User: How does this starting minibinder sit on its target, an ATP-binding cassette domain-containing protein from Halobacteria?

Target: MSDILTIDGLTKRFEMHVIDGREVAGLEDVTFDVRDGEFLAVVGESGSGKSSLLKCIHRTYEPTSGTVAYHKGDQTVDLATCDERTVLALRGAEIGYASQFLHEIPRVPAVDVVARPLREQGKSPETAREIARDLLETLQLPEELFEAYPATFSGGERQRVNLARAIAPRPRLLLLDEPTSALDPETREHALDLLESYLDSGTTVVGVFHNRDVVERIADRVVEMDDARVQRVLDCSAYREEVTA

Starting binder: HSREEMRELALEKFEELLEELKEQGITNYDILLDKMEEFIDSFSITMNFVLSDEVINIILERLVEFIEEVNR

Modelled complex:
Amino acid sequence: MSDILTIDGLTKRFEMHVIDGREVAGLEDVTFDVRDGEFLAVVGESGSGKSSLLKCIHRTYEPTSGTVAYHKGDQTVDLATCDERTVLALRGAEIGYASQFLHEIPRVPAVDVVARPLREQGKSPETAREIARDLLETLQLPEELFEAYPATFSGGERQRVNLARAIAPRPRLLLLDEPTSALDPETREHALDLLESYLDSGTTVVGVFHNRDVVERIADRVVEMDDARVQRVLDCSAYREEVTA
Amino acid sequence: HSREEMRELALEKFEELLEELKEQGITNYDILLDKMEEFIDSFSITMNFVLSDEVINIILERLVEFIEEVNR
């Protein structure tokens, strides 16, 4: 039982003014571990720091202080402070990220959005598109949309493409920001089944969720955030019982 | 290309986003914050570039100013 991430004292502060008593959510002294091969759910109210946490791990945001130790065999890289070349090298091959919204690439068909990270790994265009089609089909995207542009899609259709793009290269660590929030219940279940198959093959997931039913369905452990801080880290069994008890 | 060129592009593209949001009449703080966060992710990933704290803070300051402007 080894850790893929060791997060210690992670702090992110933004230089901005408070508007009407609201603050942009940062992070204050965030400390926890992520076990290799687990699904760790991050929960909390809007503004509690959940998305900022993912962005600091992904290095979209530069942490103010603290460490984000990424463990691979005998090697450790501090994602908080490593140079940009190291960050970029990890993003395509080791660390996948599905933000809450699809990154729009004008005039690129949905299947090619999903295939692109596979081609960057060296797969032939034909193989990359075949894998992409299989993923989109599994996520219930209608086949007539495979060659269409995601700019014209509904939120749920974009979310399918965004998730497929992030998981296609089979990253070691997958960061997900509300990956099923716009999906109908049937499609959501297909997406969760797909994520479980990736966990079974060794992928580690850190996912931000609002929906308690989703968390109880898929998570091994839960990190509860409030006011930019970690309040608790629970096994999912304990999380299920706290409300019903 | 260069760090300076990418910084200037990020700020220019963010201003274009704010103009679009203004035309759509979007004034809700939580929605505007979500749009900013989406922009930062999209730019970083699409351009394969890591934005500095300085640029992120400039974007945040600009968002605060925009929120005040559209809710005046």

Model: Binder helix 2 lies across target K55, R91, Y97, F101 and H103. The following loop meets target E84, V87 and L88, and helix 3 covers target F14, M16 and Y61. All structures are computed, and each outcome reflects a model's rating of the interface, not a measurement. Each variant mutates the reference, meaning the best binder so far.

User: Binder Y29, in helix 2, rests against target R22. What does Y29V do?

Model: Predicted affinity is essentially unchanged, so the reference stays. Valine still reaches target R22, suggesting the ring is dispensable.

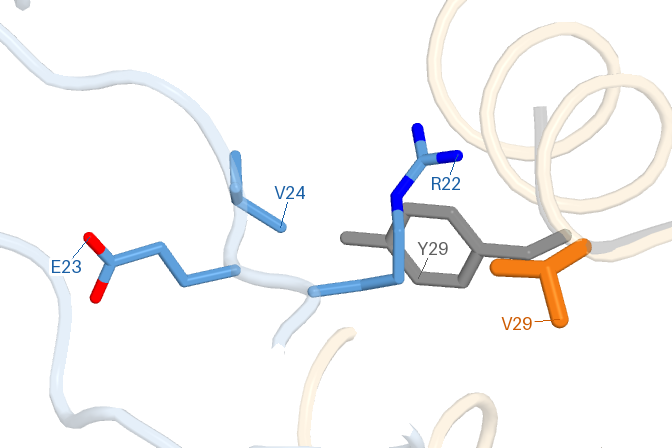
Y29V near target R22 and V24, with the old side chain gray, the new one orange and target residues blue. Here and below, any dashes link polar atoms that lie close in one sampled model; only those that persist from model to model count as bonds in the text.

User: And E37D+I45V+S52T+I56L? Binder I45 contacts target Y97 and binder I56 target Y61; the others are peripheral.

Model: This scores below the reference. Both packing contacts survive, but binder D41 loses its hydrogen bond to target Y97, a possible cause.

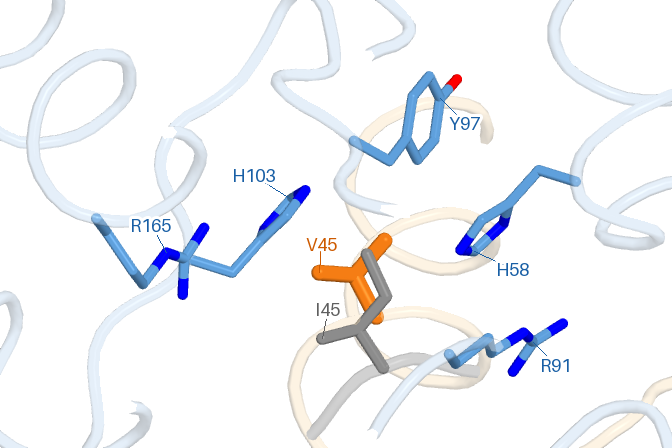
I45V near target Y97 and H103.

User: What about E37V+I45K+F49T+L60A? Binder L60, in helix 3, sits against target F14, M16 and V24.

Model: Predicted affinity is lower. The binder docks differently, with its K45 on target F14 and its A60 out of contact. Alanine may be too small for that hydrophobic patch.

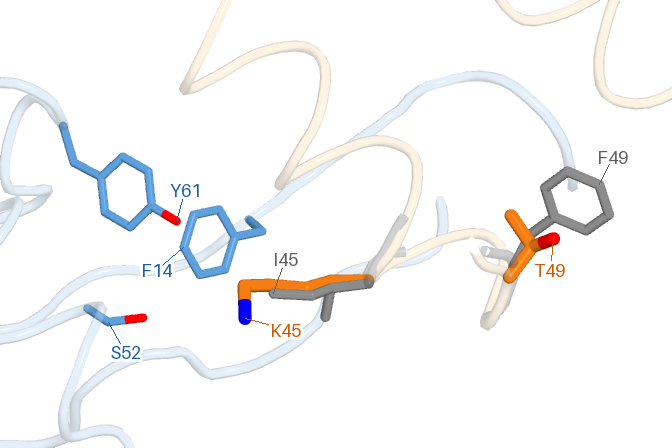
I45K+F49T near target F14 and Y61, with the old binder laid onto the new pose.

User: How does E37D+E38R+D53E+L60F fare? Binder E38 touches target F101, and binder D53 pairs with target K12.

Model: It is expected to reduce affinity sharply. No reliable docking emerges, so contacts cannot explain the drop.

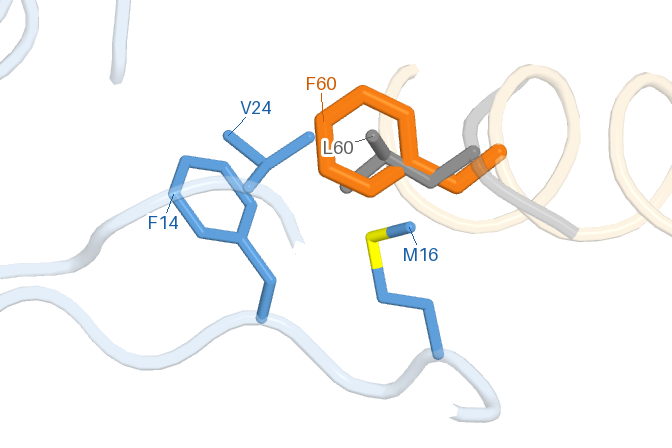
L60F near target F14, M16 and V24.

User: Binder D41, in helix 2, forms a salt bridge with target K55 and a hydrogen bond with target Y97. What about D41E?

Model: It scores level with the reference and is not kept. Glutamate preserves both interactions and adds hydrogen bonds to target S99 and H103. Either acid apparently suits this polar site.

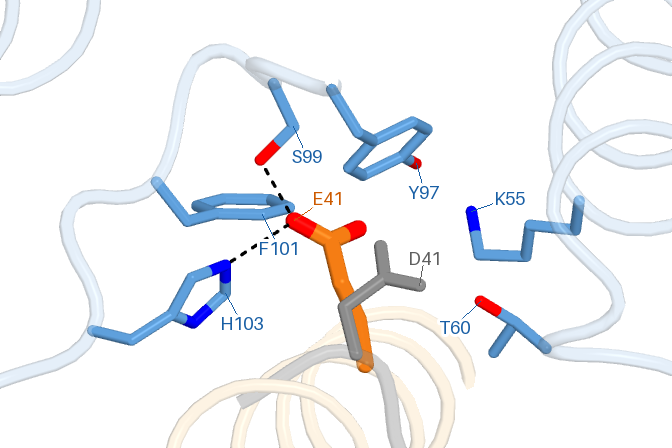
D41E among target K55, Y97, S99 and H103.

User: And R3A+Y29H+I45H+D53E? Binder R3, in helix 1, forms a salt bridge with target E84.

Model: Predicted affinity falls. Binder E53 still pairs with target K12, but the bridge to target E84 goes, as does the hydrogen bond from binder D41 to target Y97. Either loss could contribute.

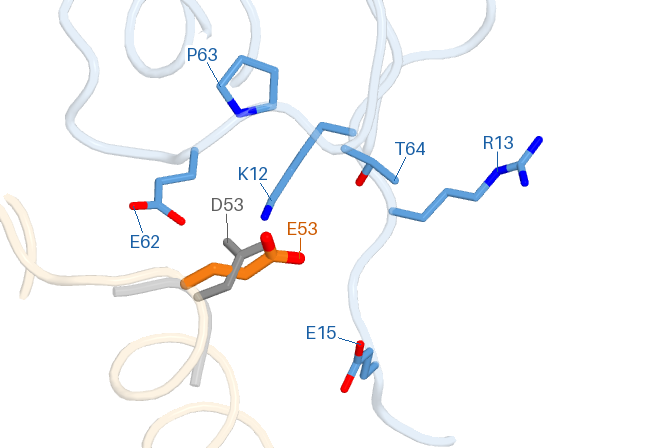
D53E near target K12 and E62.

User: What of R3L+E38Y+I45W+D53R, replacing the partners of target E84, F101, Y97 and K12?

Model: Predicted affinity hardly moves, and the reference stands. The binder shifts so that its Y38 and W45 both meet target F14. Aromatic packing may offset the lost salt bridges, but this says little about the original pose.

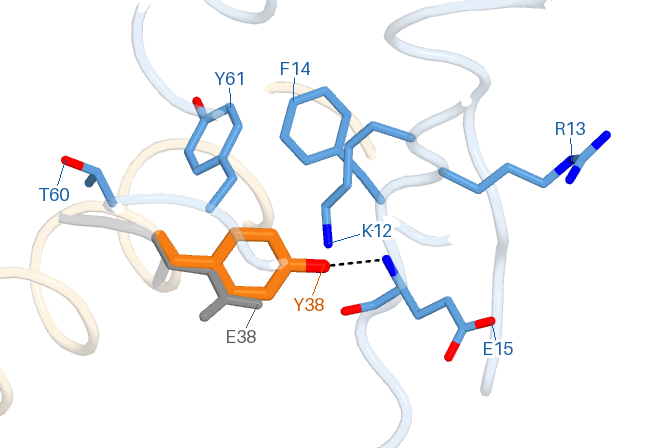
E38Y near target K12, F14 and Y61, with the old binder laid onto the new pose.

User: Binder V50, in the loop, nestles against target E84, V87 and L88. What about E37Y+E38R+V50R+L60I?

Model: It scores far below the reference, with no trustworthy placement. Both such collapses include E38R, which is suspicious but not proof.

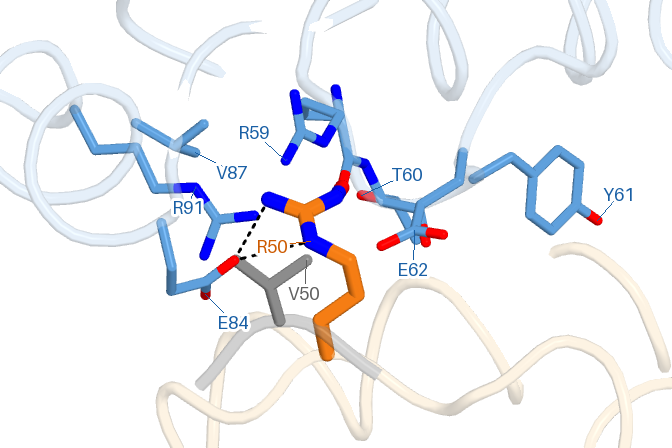
V50R near target E84, V87 and R91.

User: Binder E37, in helix 2, only grazes target K55 and Y61. What does E37K do alone?

Model: It is expected to reduce affinity. Lysine makes only glancing contacts, so packing explains little. Positive charge may be unwelcome near target K55.

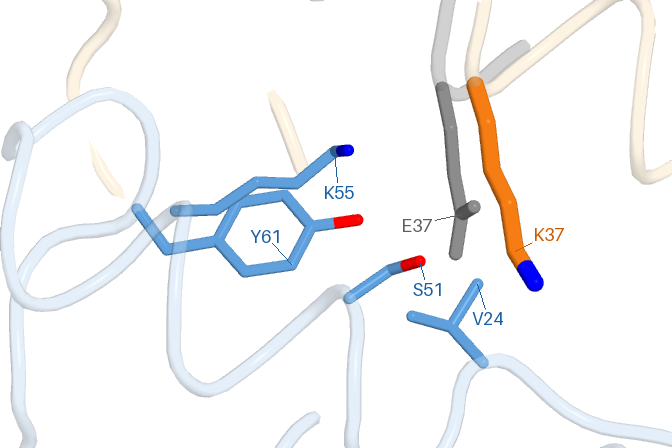
E37K near target K55 and Y61.

User: And Y29V+L33F+E61K+V64R? Binder L33 and E61 merely brush target V24 and E15, respectively, while binder V64 contacts target M16 and I19.

Model: Predicted affinity is higher, making this the new reference. Binder F33, in helix 2, packs against target I19, R22 and V24, while binder R64 keeps valine's contacts. Binder D30 gains a backbone hydrogen bond with target R22. The larger ring plausibly fills space along this target loop, though only Y29V, neutral alone, has been isolated.

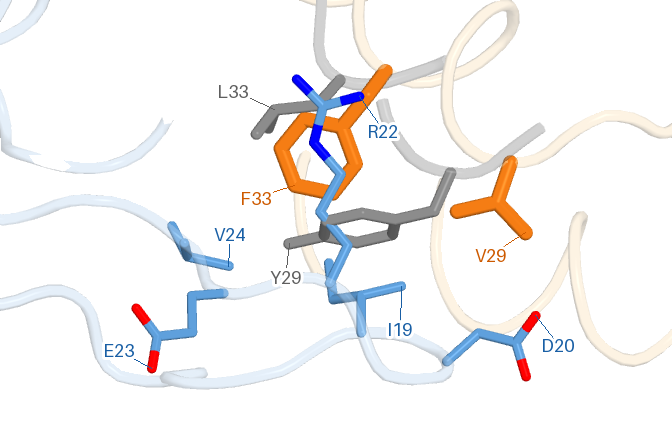
Y29V+L33F near target I19, D20, R22 and V24.

User: What about S42D+V50Y+L51P+I56V? Binder S42 touches target H103, and binder I56 now touches target F14 and Y61.

Model: The variant scores below the new reference. Binder Y50 hydrogen-bonds to target R59 and E62 but abandons target V87 and L88, perhaps a poor trade. The salt bridge between binder D34 and target R22 also disappears.

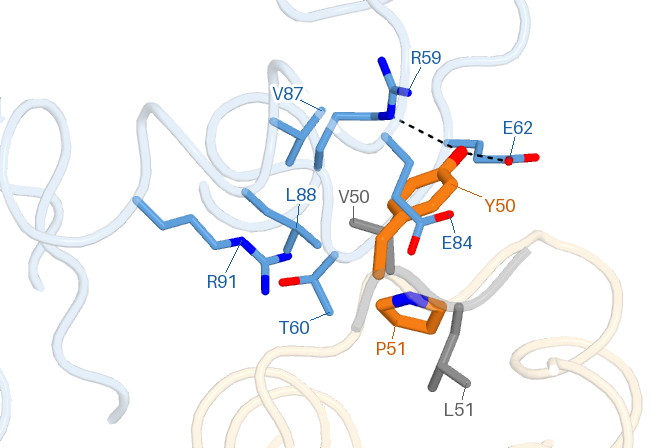
V50Y+L51P near target R59, T60, E62 and E84.

User: And F33I+D34Y+F49D+L60W? Binder F33, D34 and L60 all engage the target stretch from F14 to V24.

Model: Predicted affinity is much lower. All of them leave that stretch, with binder I33 landing on target I105 and binder W60 on target H103. Losing this anchor likely matters.

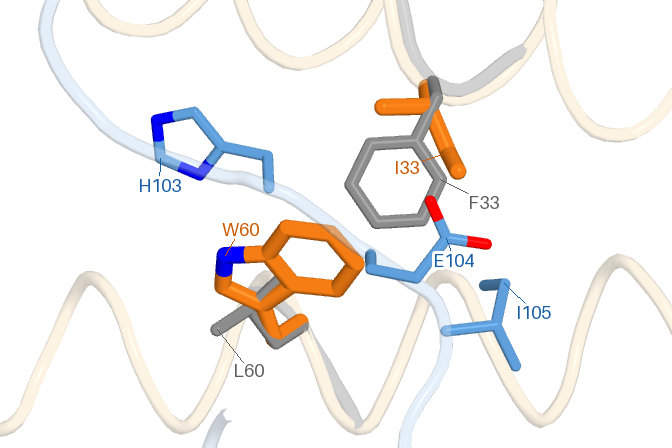
L60W+F33I near target H103 and I105, with the old binder laid onto the new pose.

User: Binder N57, in helix 3, hydrogen-bonds to the backbone of target E15. How does R3A+D41E+D53I+N57G fare?

Model: It is expected to reduce affinity. The binder repositions, and its residues 3, 53 and 57 lose steady contact. Since D41E was tolerated alone, removing the other polar links is the likelier cause.

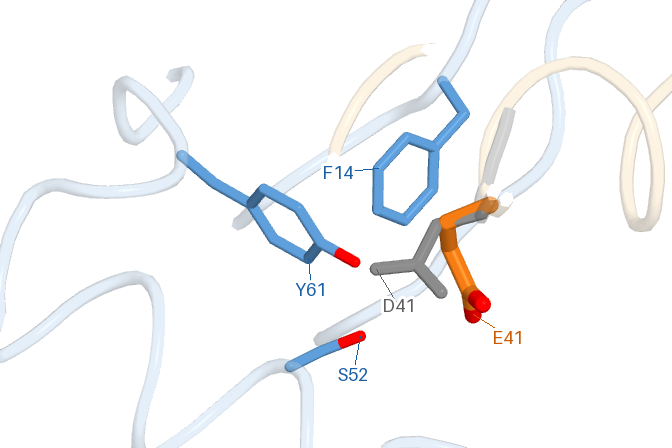
D41E near target F14 and Y61, with the old binder laid onto the new pose.

User: What about R3D+D41E+I45N+L60M, replacing partners of target E84, K55, Y97 and F14?

Model: This scores below the reference. Binder D3 puts a like charge beside target E84, binder N45 trades target Y97 for H103, and binder M60 misses target I19. Repulsion and thinner packing may both contribute.

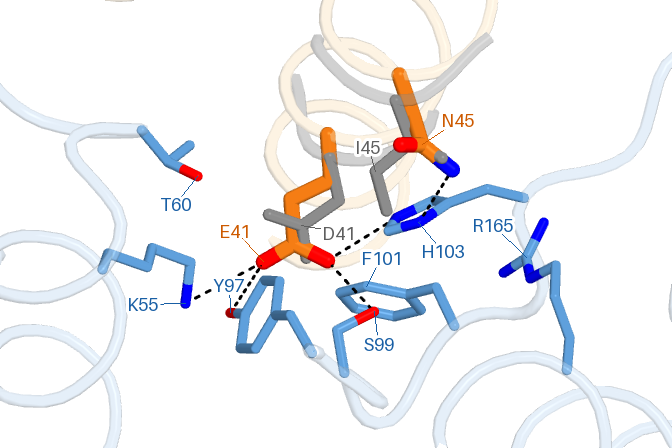
D41E+I45N near target K55, Y97 and H103.

User: In helix 2, binder S44 hydrogen-bonds to target R91 and binder I40 touches target Y61. And E37D+I40V+S44L+F49M?

Model: Predicted affinity drops. Binder L44 meets target T60 but lacks serine's hydroxyl for target R91, and binder D34 loses its bridge to target R22. A new backbone bond between binder M49 and target R91 apparently cannot compensate.

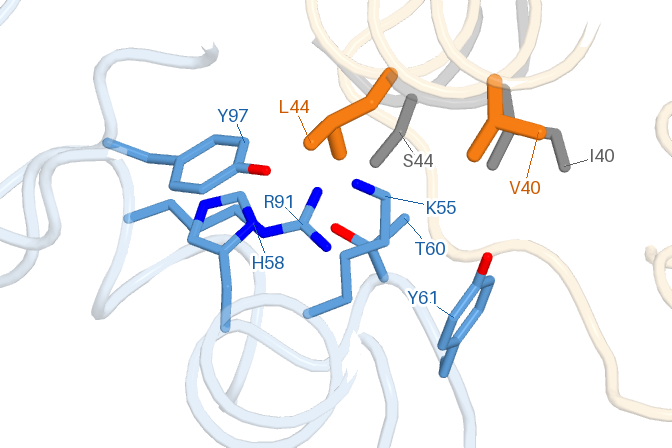
S44L+I40V near target K55, T60 and R91.

User: Binder L51, in the loop, scarcely reaches target T60 and E62. What does L51Y do?

Model: It is expected to enhance affinity and becomes the reference. Tyrosine packs against target T60, and the backbone of binder F49 gains a hydrogen bond to target R91. The ring probably helps seat the loop.

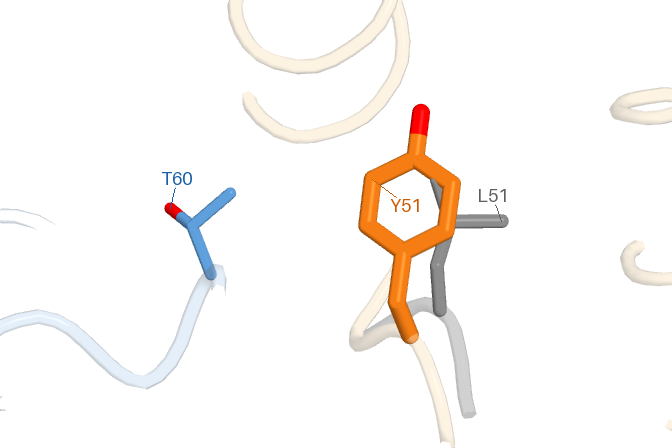
L51Y beside target T60.

User: And F33Q+I40N+N48Q+N57V? Binder F33 and N57 engage target R22 and E15, respectively; the others make marginal contact.

Model: Predicted affinity is about the same, so the reference stays. The binder docks another way, with the mutated residues making little contact. The contacts leave the tie unexplained.

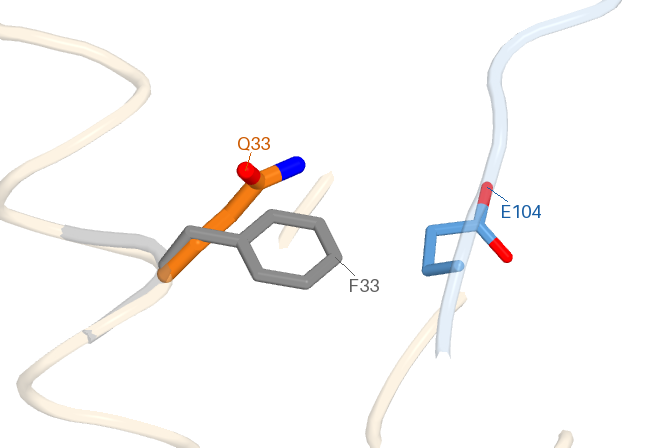
F33Q near target E104, with the old binder laid onto the new pose.

User: Which design comes out best?

Model: The one carrying Y29V+L33F+L51Y+E61K+V64R. Its predicted affinity is far higher than the starting design's, and its interface is confidently modelled.

Final binder: HSREEMRELALEKFEELLEELKEQGITNVDILFDKMEEFIDSFSITMNFVYSDEVINIILKRLREFIEEVNR

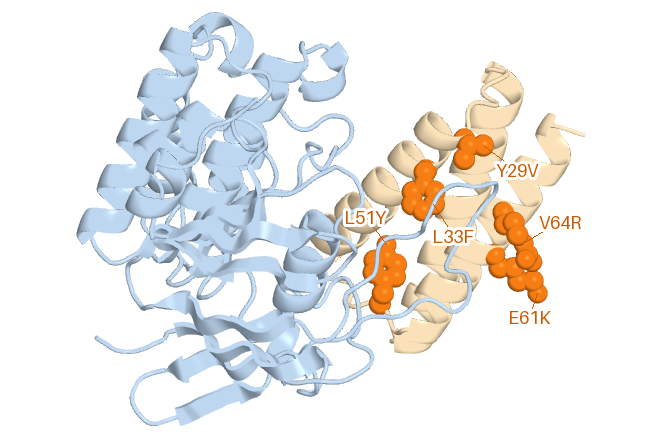
The final complex, with the target pale blue, the binder pale orange and side chains that differ from the start as orange spheres.

User: What does this target want from a binder?

Model: The predictions favor hydrophobic packing alongside matched charges. Target F14, I19 and V24 are covered by binder F33 and L60. In the binder loop, they favor tyrosine at 51 against target T60, the only gain traced to a single mutation, and retain V50 against target V87 and L88.

The favored pose has an acid at binder 41 for target K55 and Y97, and a hydroxyl at binder 44 for target R91. Binder R3, D34 and D53 pair with target E84, R22 and K12, respectively. Binder 29 tolerates a smaller side chain.

The predictions disfavor lysine at binder 37. More tentatively, since these mutations come in groups, they argue against arginine at binder 38, replacing binder V50 or L60, and placing an acid beside target E84.